# Reshaping an antibody against ferrous iron transport protein A

Our target is ferrous iron transport protein A, from Archaea: MNSRYERLSNAPENLELKIVRINSRNPIVRRKLMDLGLLPGTKVKIVRRAPLGDPIEISVKGYQLSLRICEAEHVIVAENGKVKQHDSTSFPKRR

Our starting antibody Fv, with heavy and light chains each numbered sequentially: VH: EVQLVESGGGLVQPGGSLRLSCATSGFNIGEYWMSWVRQAPGKGLVWIGEVQPFSSSTNYTPSLKDQFTISRDNAKNTLYLQMNSLRAEDTAVYYCTRLEFDDEIPLGLLAIYWGQGTLVTVSS VL: DIQMTQSPSSLSASVGDRVTITCRASQDIGGFLNWYQQKPGKAPKLLIYYATKLQSGVPSRFSGSGSGTDFTFTISSLQPEDIATYYCQQDFSDYETFGQGTKLEIK

The two are predicted to dock like this:
Amino acid sequence: MNSRYERLSNAPENLELKIVRINSRNPIVRRKLMDLGLLPGTKVKIVRRAPLGDPIEISVKGYQLSLRICEAEHVIVAENGKVKQHDSTSFPKRR
Amino acid sequence: EVQLVESGGGLVQPGGSLRLSCATSGFNIGEYWMSWVRQAPGKGLVWIGEVQPFSSSTNYTPSLKDQFTISRDNAKNTLYLQMNSLRAEDTAVYYCTRLEFDDEIPLGLLAIYWGQGTLVTVSS
Amino acid sequence: DIQMTQSPSSLSASVGDRVTITCRASQDIGGFLNWYQQKPGKAPKLLIYYATKLQSGVPSRFSGSGSGTDFTFTISSLQPEDIATYYCQQDFSDYETFGQGTKLEIK
């Protein structure tokens, strides 16, 4: 990857990536991605793309799953080991 | 400490343009949803729009999107609001905000951190 | 566009009174409704999020309820420091919409 951060939909195949954030205001989309285990800090790799480019198949937590590009475009990733940590994510916790 | 300080407000003629700045410190602006909200004197809050973290993608209140452009400069830790074709009804205090996100469940984005606001007056 | 309608526009109440403000969304927004307090001359402050959840540091006399299109904000026992304007706000869609506000005065 030539940029520090990228959309999962645009990332290279077979590169180990780390999920940084889910960029969707739509709570249904955020919930779906989180339920699939696509959480900040999670390692992910694109295994292959369908012939037309959509969907993509990713490897996460030892299993593979298929994502549509319209879902994957909301997942922000960085190359694993290239993200300086951003301890600036010290958010107030809510109860 | 998170700080947000708006500047660049002032008097502008109808039809004019103005760029507001929101200087931030205590966090990396490129890693957060940032937004602008305005409030006309004696009136309610109006959300203008936002910019997404780790990208330059933006969203706007539909009726305002042709008039306003939100951008940021990650190197300067500064958020901008470009305002064009200003009219009297654009007279307001303009706030910048940092939006927050609950880690535990997929809740909406919450404006917890606000600046003090900067006044824009559109008058001949 | 999702429109948010608050009721009443203003109200006046005594210290110790129970105060109720309502908010109606023009479409089903699930629980994606927040309540803000704004004191004169200050920026707004989040009190309630996701319709019912109390933000950290907010006194327990504040509460929220509802889902879908009809929402209620309650102050169980009004205090002098609660003089403010209160706003509901949806964050379900790609944009936020605030209600017009409810100005609360203390007798």

All structures here are computed, and every effect comes from comparing predicted interfaces rather than from measurement.

## Step 1: tyrosine in place of heavy Trp33, aspartate in place of light Glu96

We begin with the starting design as the reference. Heavy Trp33 rests against the target's loop residues Asn23, Ser24 and Arg25, and light Glu96 forms a salt bridge with that arginine.

Shrinking both is expected to reduce affinity. The model cannot place the variant reliably, and either mutation could be responsible.

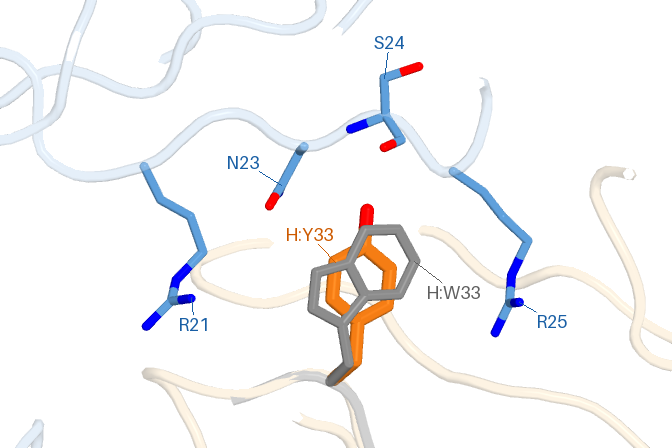
Tyrosine in place of heavy Trp33, overlaid on the reference pose near target Asn23, Ser24 and Arg25, with the old side chain gray, the new one orange and target residues blue. These views use one predicted model apiece and draw its polar contacts as dashes; the text follows the consensus of the predictions, so the two can differ.

## Step 2: tyrosine in place of heavy Glu50, leucine in place of heavy Phe54

Both sit in CDR-H2. Glu50 makes another salt bridge to target Arg25, while Phe54 lies against target Tyr5, Val20, Arg21 and Ile76.

The modelled interaction gets weaker, with no dependable pose. We give up a complementary charge and an aromatic ring at once, and either loss might matter.

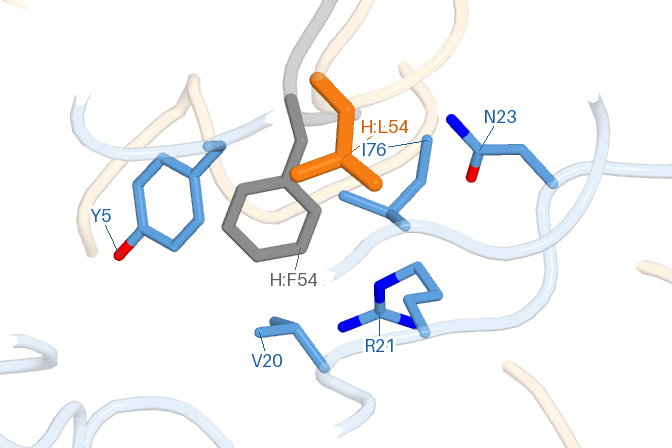
Leucine in place of heavy Phe54, overlaid on the reference pose near target Tyr5, Val20, Arg21 and Ile76.

## Step 3: aspartate in place of light Tyr95

Now take a CDR-L3 tyrosine that only grazes target Arg25, and offer a negative charge instead.

This scores below the reference, and its placement is uncertain. So faint a contact explains little; perhaps the ring supports the antibody's own loop.

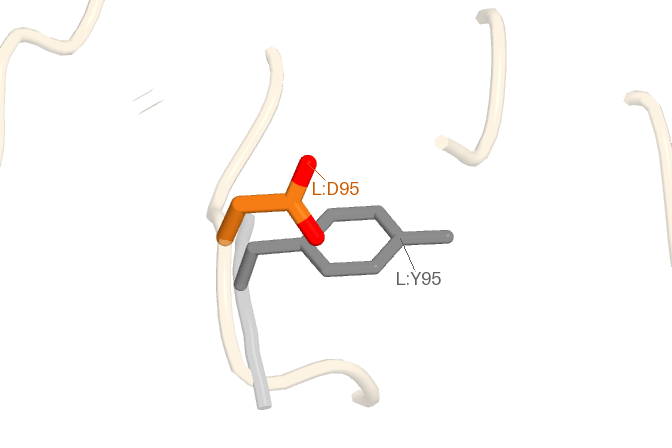
Aspartate in place of light Tyr95, with no target residue close enough to draw.

## Step 4: arginine in place of heavy Asp103, tyrosine in place of light Ser93

Heavy Asp103, in CDR-H3, brushes target Met34, and light Ser93 brushes target Arg25.

Together, the mutations are expected to reduce affinity. No convincing complex emerges. Added positive charge may suit this arginine-rich surface poorly, but we cannot separate that from the tyrosine's bulk.

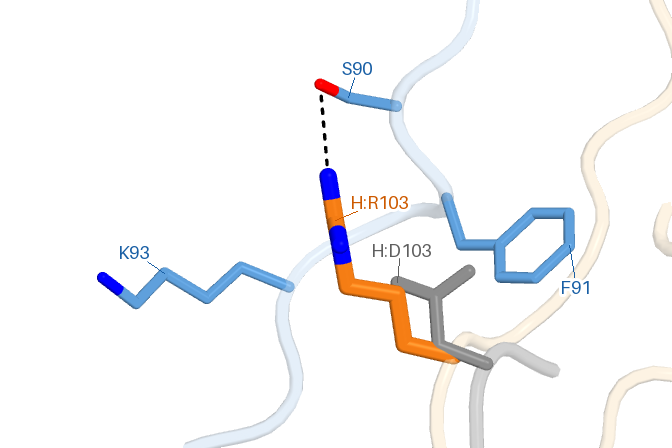
Arginine in place of heavy Asp103, with target Ser90, Phe91 and Lys93.

## Step 5: methionine in place of heavy Arg98

Here we remove a charge at the base of CDR-H3, where Arg98 has no lasting contact with the target.

The variant scores below the reference and lacks a trustworthy pose. Contacts cannot tell us why, though this arginine may help shape the loop.

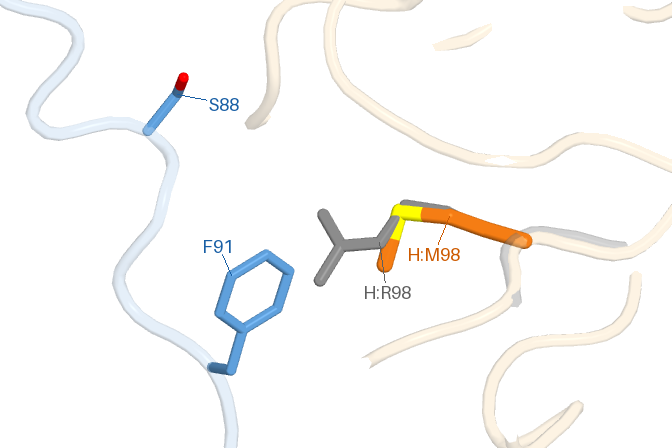
Methionine in place of heavy Arg98, overlaid on the reference pose near target Ser88 and Phe91.

## Step 6: aspartate in place of light Gln55, tyrosine in place of light Asp94

Light Gln55, in CDR-L2, makes no consistent target contact. Light Asp94, in CDR-L3, just reaches target Arg25.

We get a weaker modelled interaction and no clear arrangement. Losing an acid near that arginine is one possible cause.

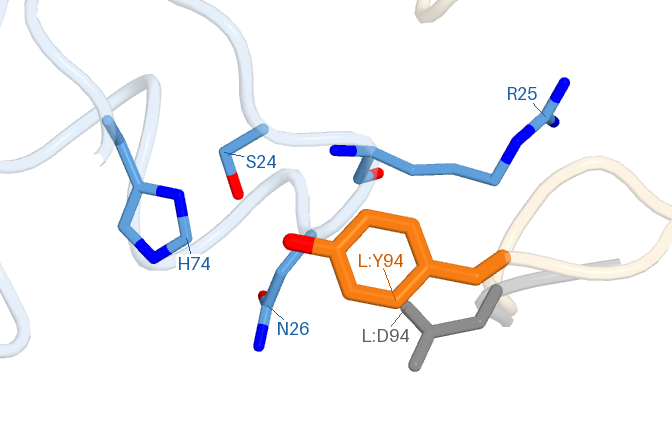
Tyrosine in place of light Asp94, overlaid on the reference pose near target Ser24, Arg25 and Asn26.

## Step 7: proline in place of heavy Leu107

This CDR-H3 leucine uses its backbone to hydrogen-bond with Arg30, on a target helix.

Proline is expected to reduce affinity, and the model settles on no reliable pose. Its ring restricts the backbone and removes the amide hydrogen, which could disturb the local geometry.

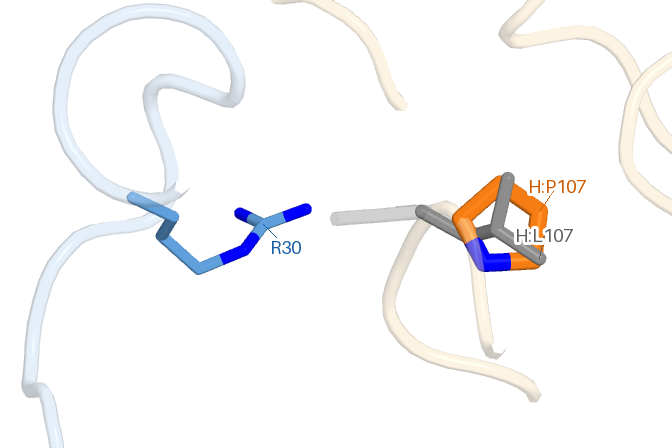
Proline in place of heavy Leu107, overlaid on the reference pose near target Arg30.

## Step 8: methionine in place of heavy Leu107, phenylalanine in place of heavy Leu110

We return to the residue bonded to target Arg30, and also enlarge Leu110, which has no regular target partner.

The pair scores below the reference, with its position unresolved. Methionine can still make backbone hydrogen bonds, so side-chain shape at either site may matter.

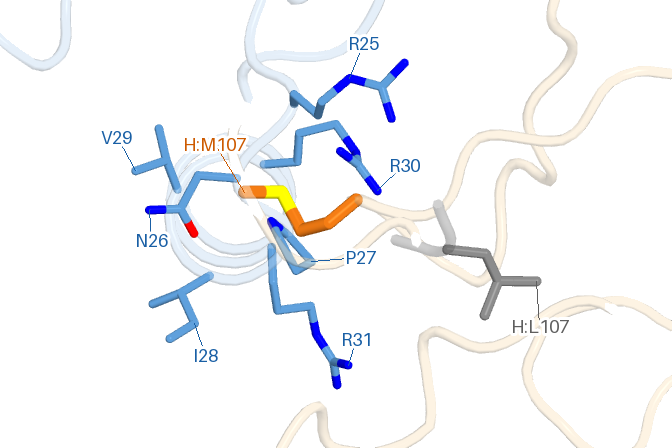
Methionine in place of heavy Leu107, overlaid on the reference pose near target Pro27, Arg30 and Arg31.

## Step 9: glutamate in place of heavy Trp33

Recall that this CDR-H1 tryptophan covers target Asn23, Ser24 and Arg25. Now an acid takes its position.

The modelled interaction gets weaker, and no credible pose remains. A charge that could pair with arginine apparently cannot substitute for the broad indole ring.

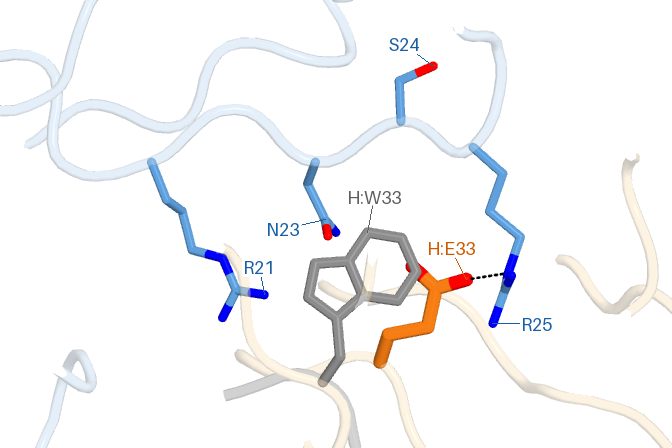
Glutamate in place of heavy Trp33, with target Arg21, Asn23, Ser24 and Arg25.

## Step 10: glycine in place of heavy Asn28, leucine in place of light Phe32

Heavy Asn28 has no stable target contact. Light Phe32, in CDR-L1, leans on Pro27 in the target's helical region.

Affinity is expected to drop, and the placement is unreliable. Aromatic rings stack well on proline, so leucine may fit less well, although glycine could also loosen CDR-H1.

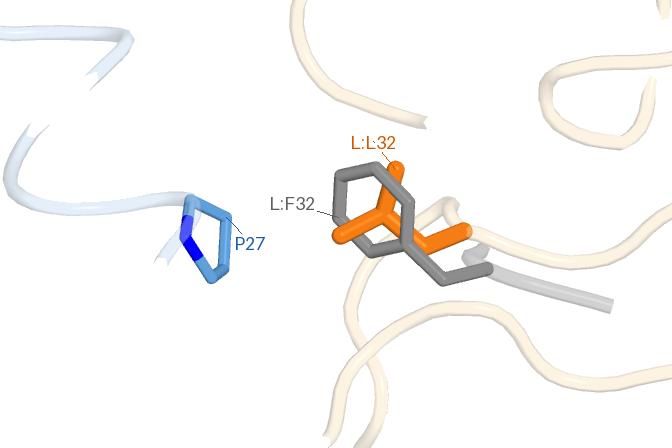
Leucine in place of light Phe32, with target Pro27.

## Step 11: aspartate in place of heavy Leu110

This time Leu110, which makes no persistent target contact, changes alone.

The result scores below the reference, without a well-defined complex. The contacts offer no explanation; possibly CDR-H3 needs a hydrophobic residue here for its own packing.

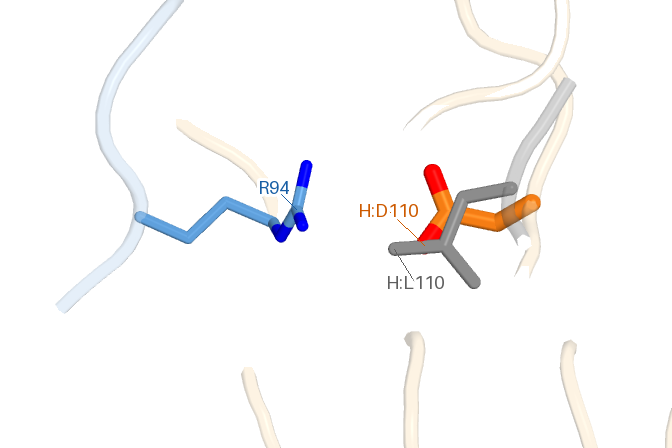
Aspartate in place of heavy Leu110, overlaid on the reference pose near target Arg94.

## Step 12: isoleucine in place of light Tyr49, alanine in place of light Phe92

Light Tyr49 is a framework residue without steady target contact, whereas light Phe92, in CDR-L3, presses against target Pro27.

The modelled interaction weakens, and the pose is in doubt. Alanine may be too small to cover the proline, but the framework mutation could contribute.

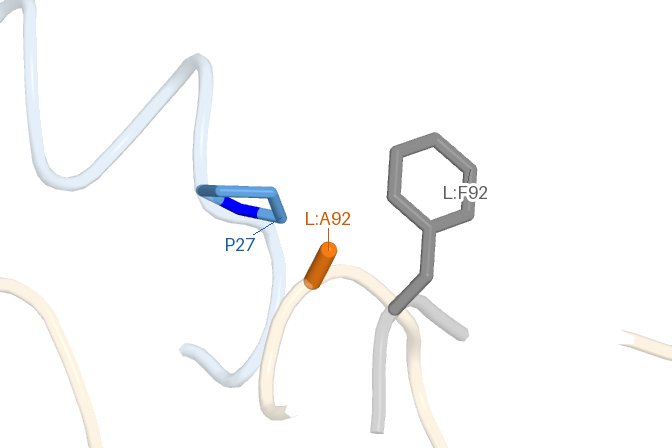
Alanine in place of light Phe92, with target Pro27.

## Step 13: tyrosine in place of heavy Phe54

The reference is still our starting design. We add one hydroxyl to the ring touching target Tyr5, Val20, Arg21 and Ile76.

This is expected to enhance affinity greatly, and the variant becomes the reference. Tyrosine keeps the same four partners. Heavy Trp33 gains target Arg21 but loses Ser24, while heavy Glu31 and Phe101 stop packing against target His86 and Arg30, respectively. Those shifts hardly explain so large a gain; perhaps the hydroxyl suits the patch's polar rim.

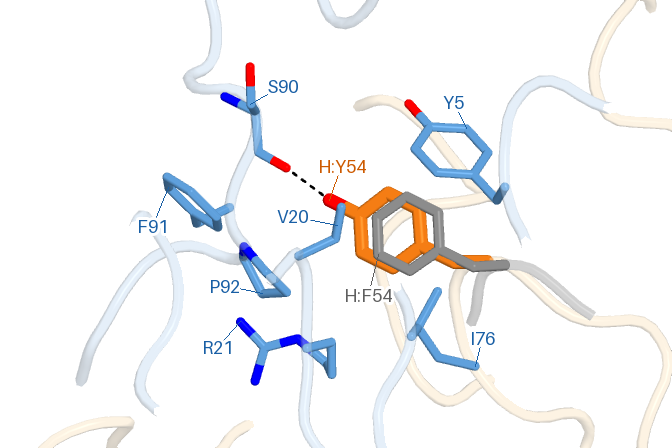
Tyrosine in place of heavy Phe54, with target Tyr5, Val20, Arg21 and Ile76.

## Step 14: tyrosine in place of light Phe32, aspartate in place of light Glu96

Light Phe32 touches target Pro27. Light Glu96 both lies along target Arg25 and pairs with its charge.

The modelled interaction gets stronger, so we carry both mutations forward. Tyrosine stays on the proline, and aspartate keeps the salt bridge without the packing. Heavy Gln52 gains a hydrogen bond to target Asn23's backbone, heavy Phe101 and Pro106 pack against target Thr89 and Arg31, respectively, and light Phe92 leaves Pro27. Preserving ring and charge may let the interface settle better, though neither mutation earns separate credit.

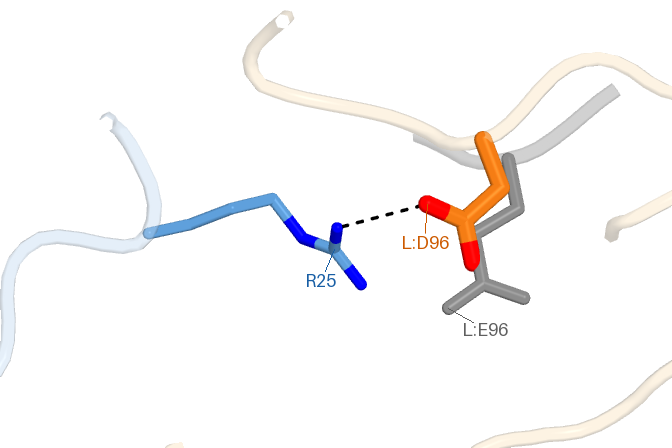
Aspartate in place of light Glu96, with target Arg25.

## Step 15: glycine in place of heavy Tyr54

In the current reference, Tyr54 contacts target Tyr5, Val20, Arg21 and His86, and hydrogen-bonds to that histidine.

Removing the side chain scores far below the reference, leaving no dependable pose. Glycine offers neither ring nor hydroxyl, which suggests that this position is an anchor.

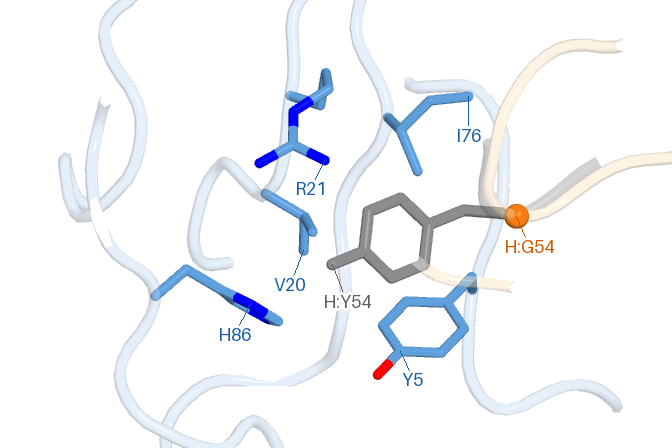
Glycine in place of heavy Tyr54, overlaid on the reference pose near target Tyr5, Val20, Arg21 and His86.

## Step 16: tyrosine in place of heavy Trp33, alanine in place of light Asp91

Heavy Trp33 now rests on target Arg21 and Asn23. Light Asp91 skims target Arg25 and Pro27.

The modelled interaction becomes much weaker. The new tyrosine trades that packing for a hydrogen bond to target Ser24's backbone, and alanine makes no steady contact. Heavy Phe101 regains target Arg30, but heavy Gln52 loses Asn23 and heavy Tyr32 loses Ser90. Every variant lacking Trp33 has scored lower, so its large ring probably matters, although the missing acid may share responsibility.

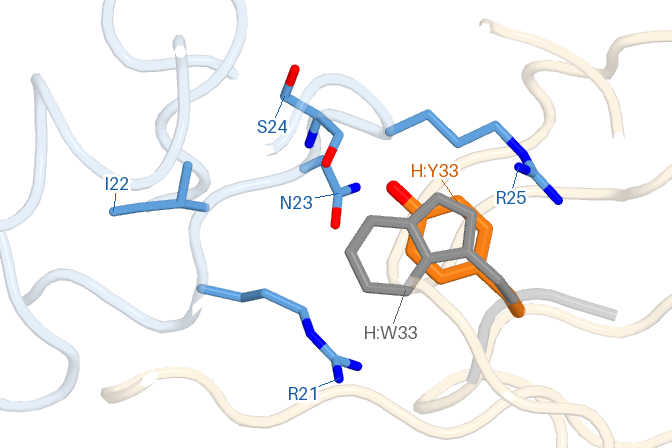
Tyrosine in place of heavy Trp33, with target Arg21, Asn23, Ser24 and Arg25.

## Step 17: leucine in place of heavy Ser55, leucine in place of light Phe92

Heavy Ser55, in CDR-H2, scarcely reaches target Asn23. Light Phe92 currently sits against target Ile28.

The combination is expected to enhance affinity, and we keep it. Heavy Leu55 meets target Tyr5, Arg7 and Ile76, and light Leu92 covers both Pro27 and Ile28, while heavy Pro53 loses its packing on Arg21. Better hydrophobic coverage is a likely reason, but either leucine could supply the gain.

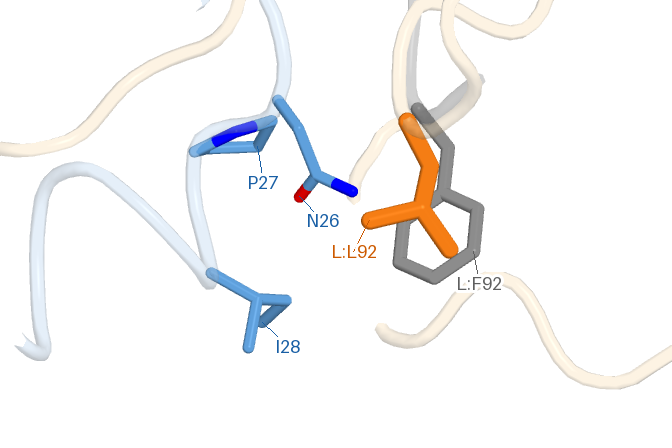
Leucine in place of light Phe92, with target Asn26, Pro27 and Ile28.

## The resulting design

Our best design carries heavy Tyr54 and Leu55 with light Tyr32, Leu92 and Asp96. It scores far above the start, although its predicted interface is only moderately confident.

Here is its sequence: VH: EVQLVESGGGLVQPGGSLRLSCATSGFNIGEYWMSWVRQAPGKGLVWIGEVQPYLSSTNYTPSLKDQFTISRDNAKNTLYLQMNSLRAEDTAVYYCTRLEFDDEIPLGLLAIYWGQGTLVTVSS VL: DIQMTQSPSSLSASVGDRVTITCRASQDIGGYLNWYQQKPGKAPKLLIYYATKLQSGVPSRFSGSGSGTDFTFTISSLQPEDIATYYCQQDLSDYDTFGQGTKLEIK

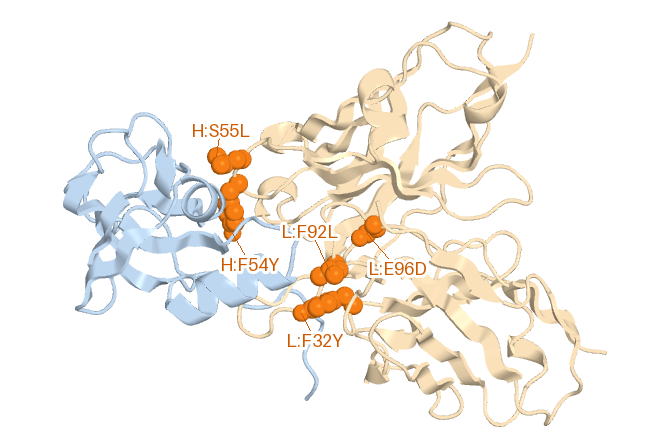
The whole final complex, with the target pale blue, the binder pale orange and side chains that differ from the start as orange spheres.

## What this target wants

The predictions favor tyrosine at heavy 54, against target Tyr5, Val20, Arg21 and His86, and tryptophan at heavy 33, over target Arg21 and Asn23. Single mutations support both. Around target Arg25, they favor acids, here heavy Glu50 and light Asp96. Paired mutations suggest leucine at heavy 55 for target Tyr5, Arg7 and Ile76, an aromatic at light 32 for target Pro27, and leucine at light 92 for Pro27 and Ile28.

They also favor leaving CDR-H3 intact. In the final model, heavy Leu107 hydrogen-bonds to target Arg30, heavy Asp103 pairs with target Arg21, and the loop grips the target's tail from Ser88 to Phe91.

What should we avoid? The predictions argue against shrinking heavy Trp33 or Tyr54, putting proline at heavy 107, and assuming that residues with little target contact, such as heavy Arg98 or light Tyr95, are free to change.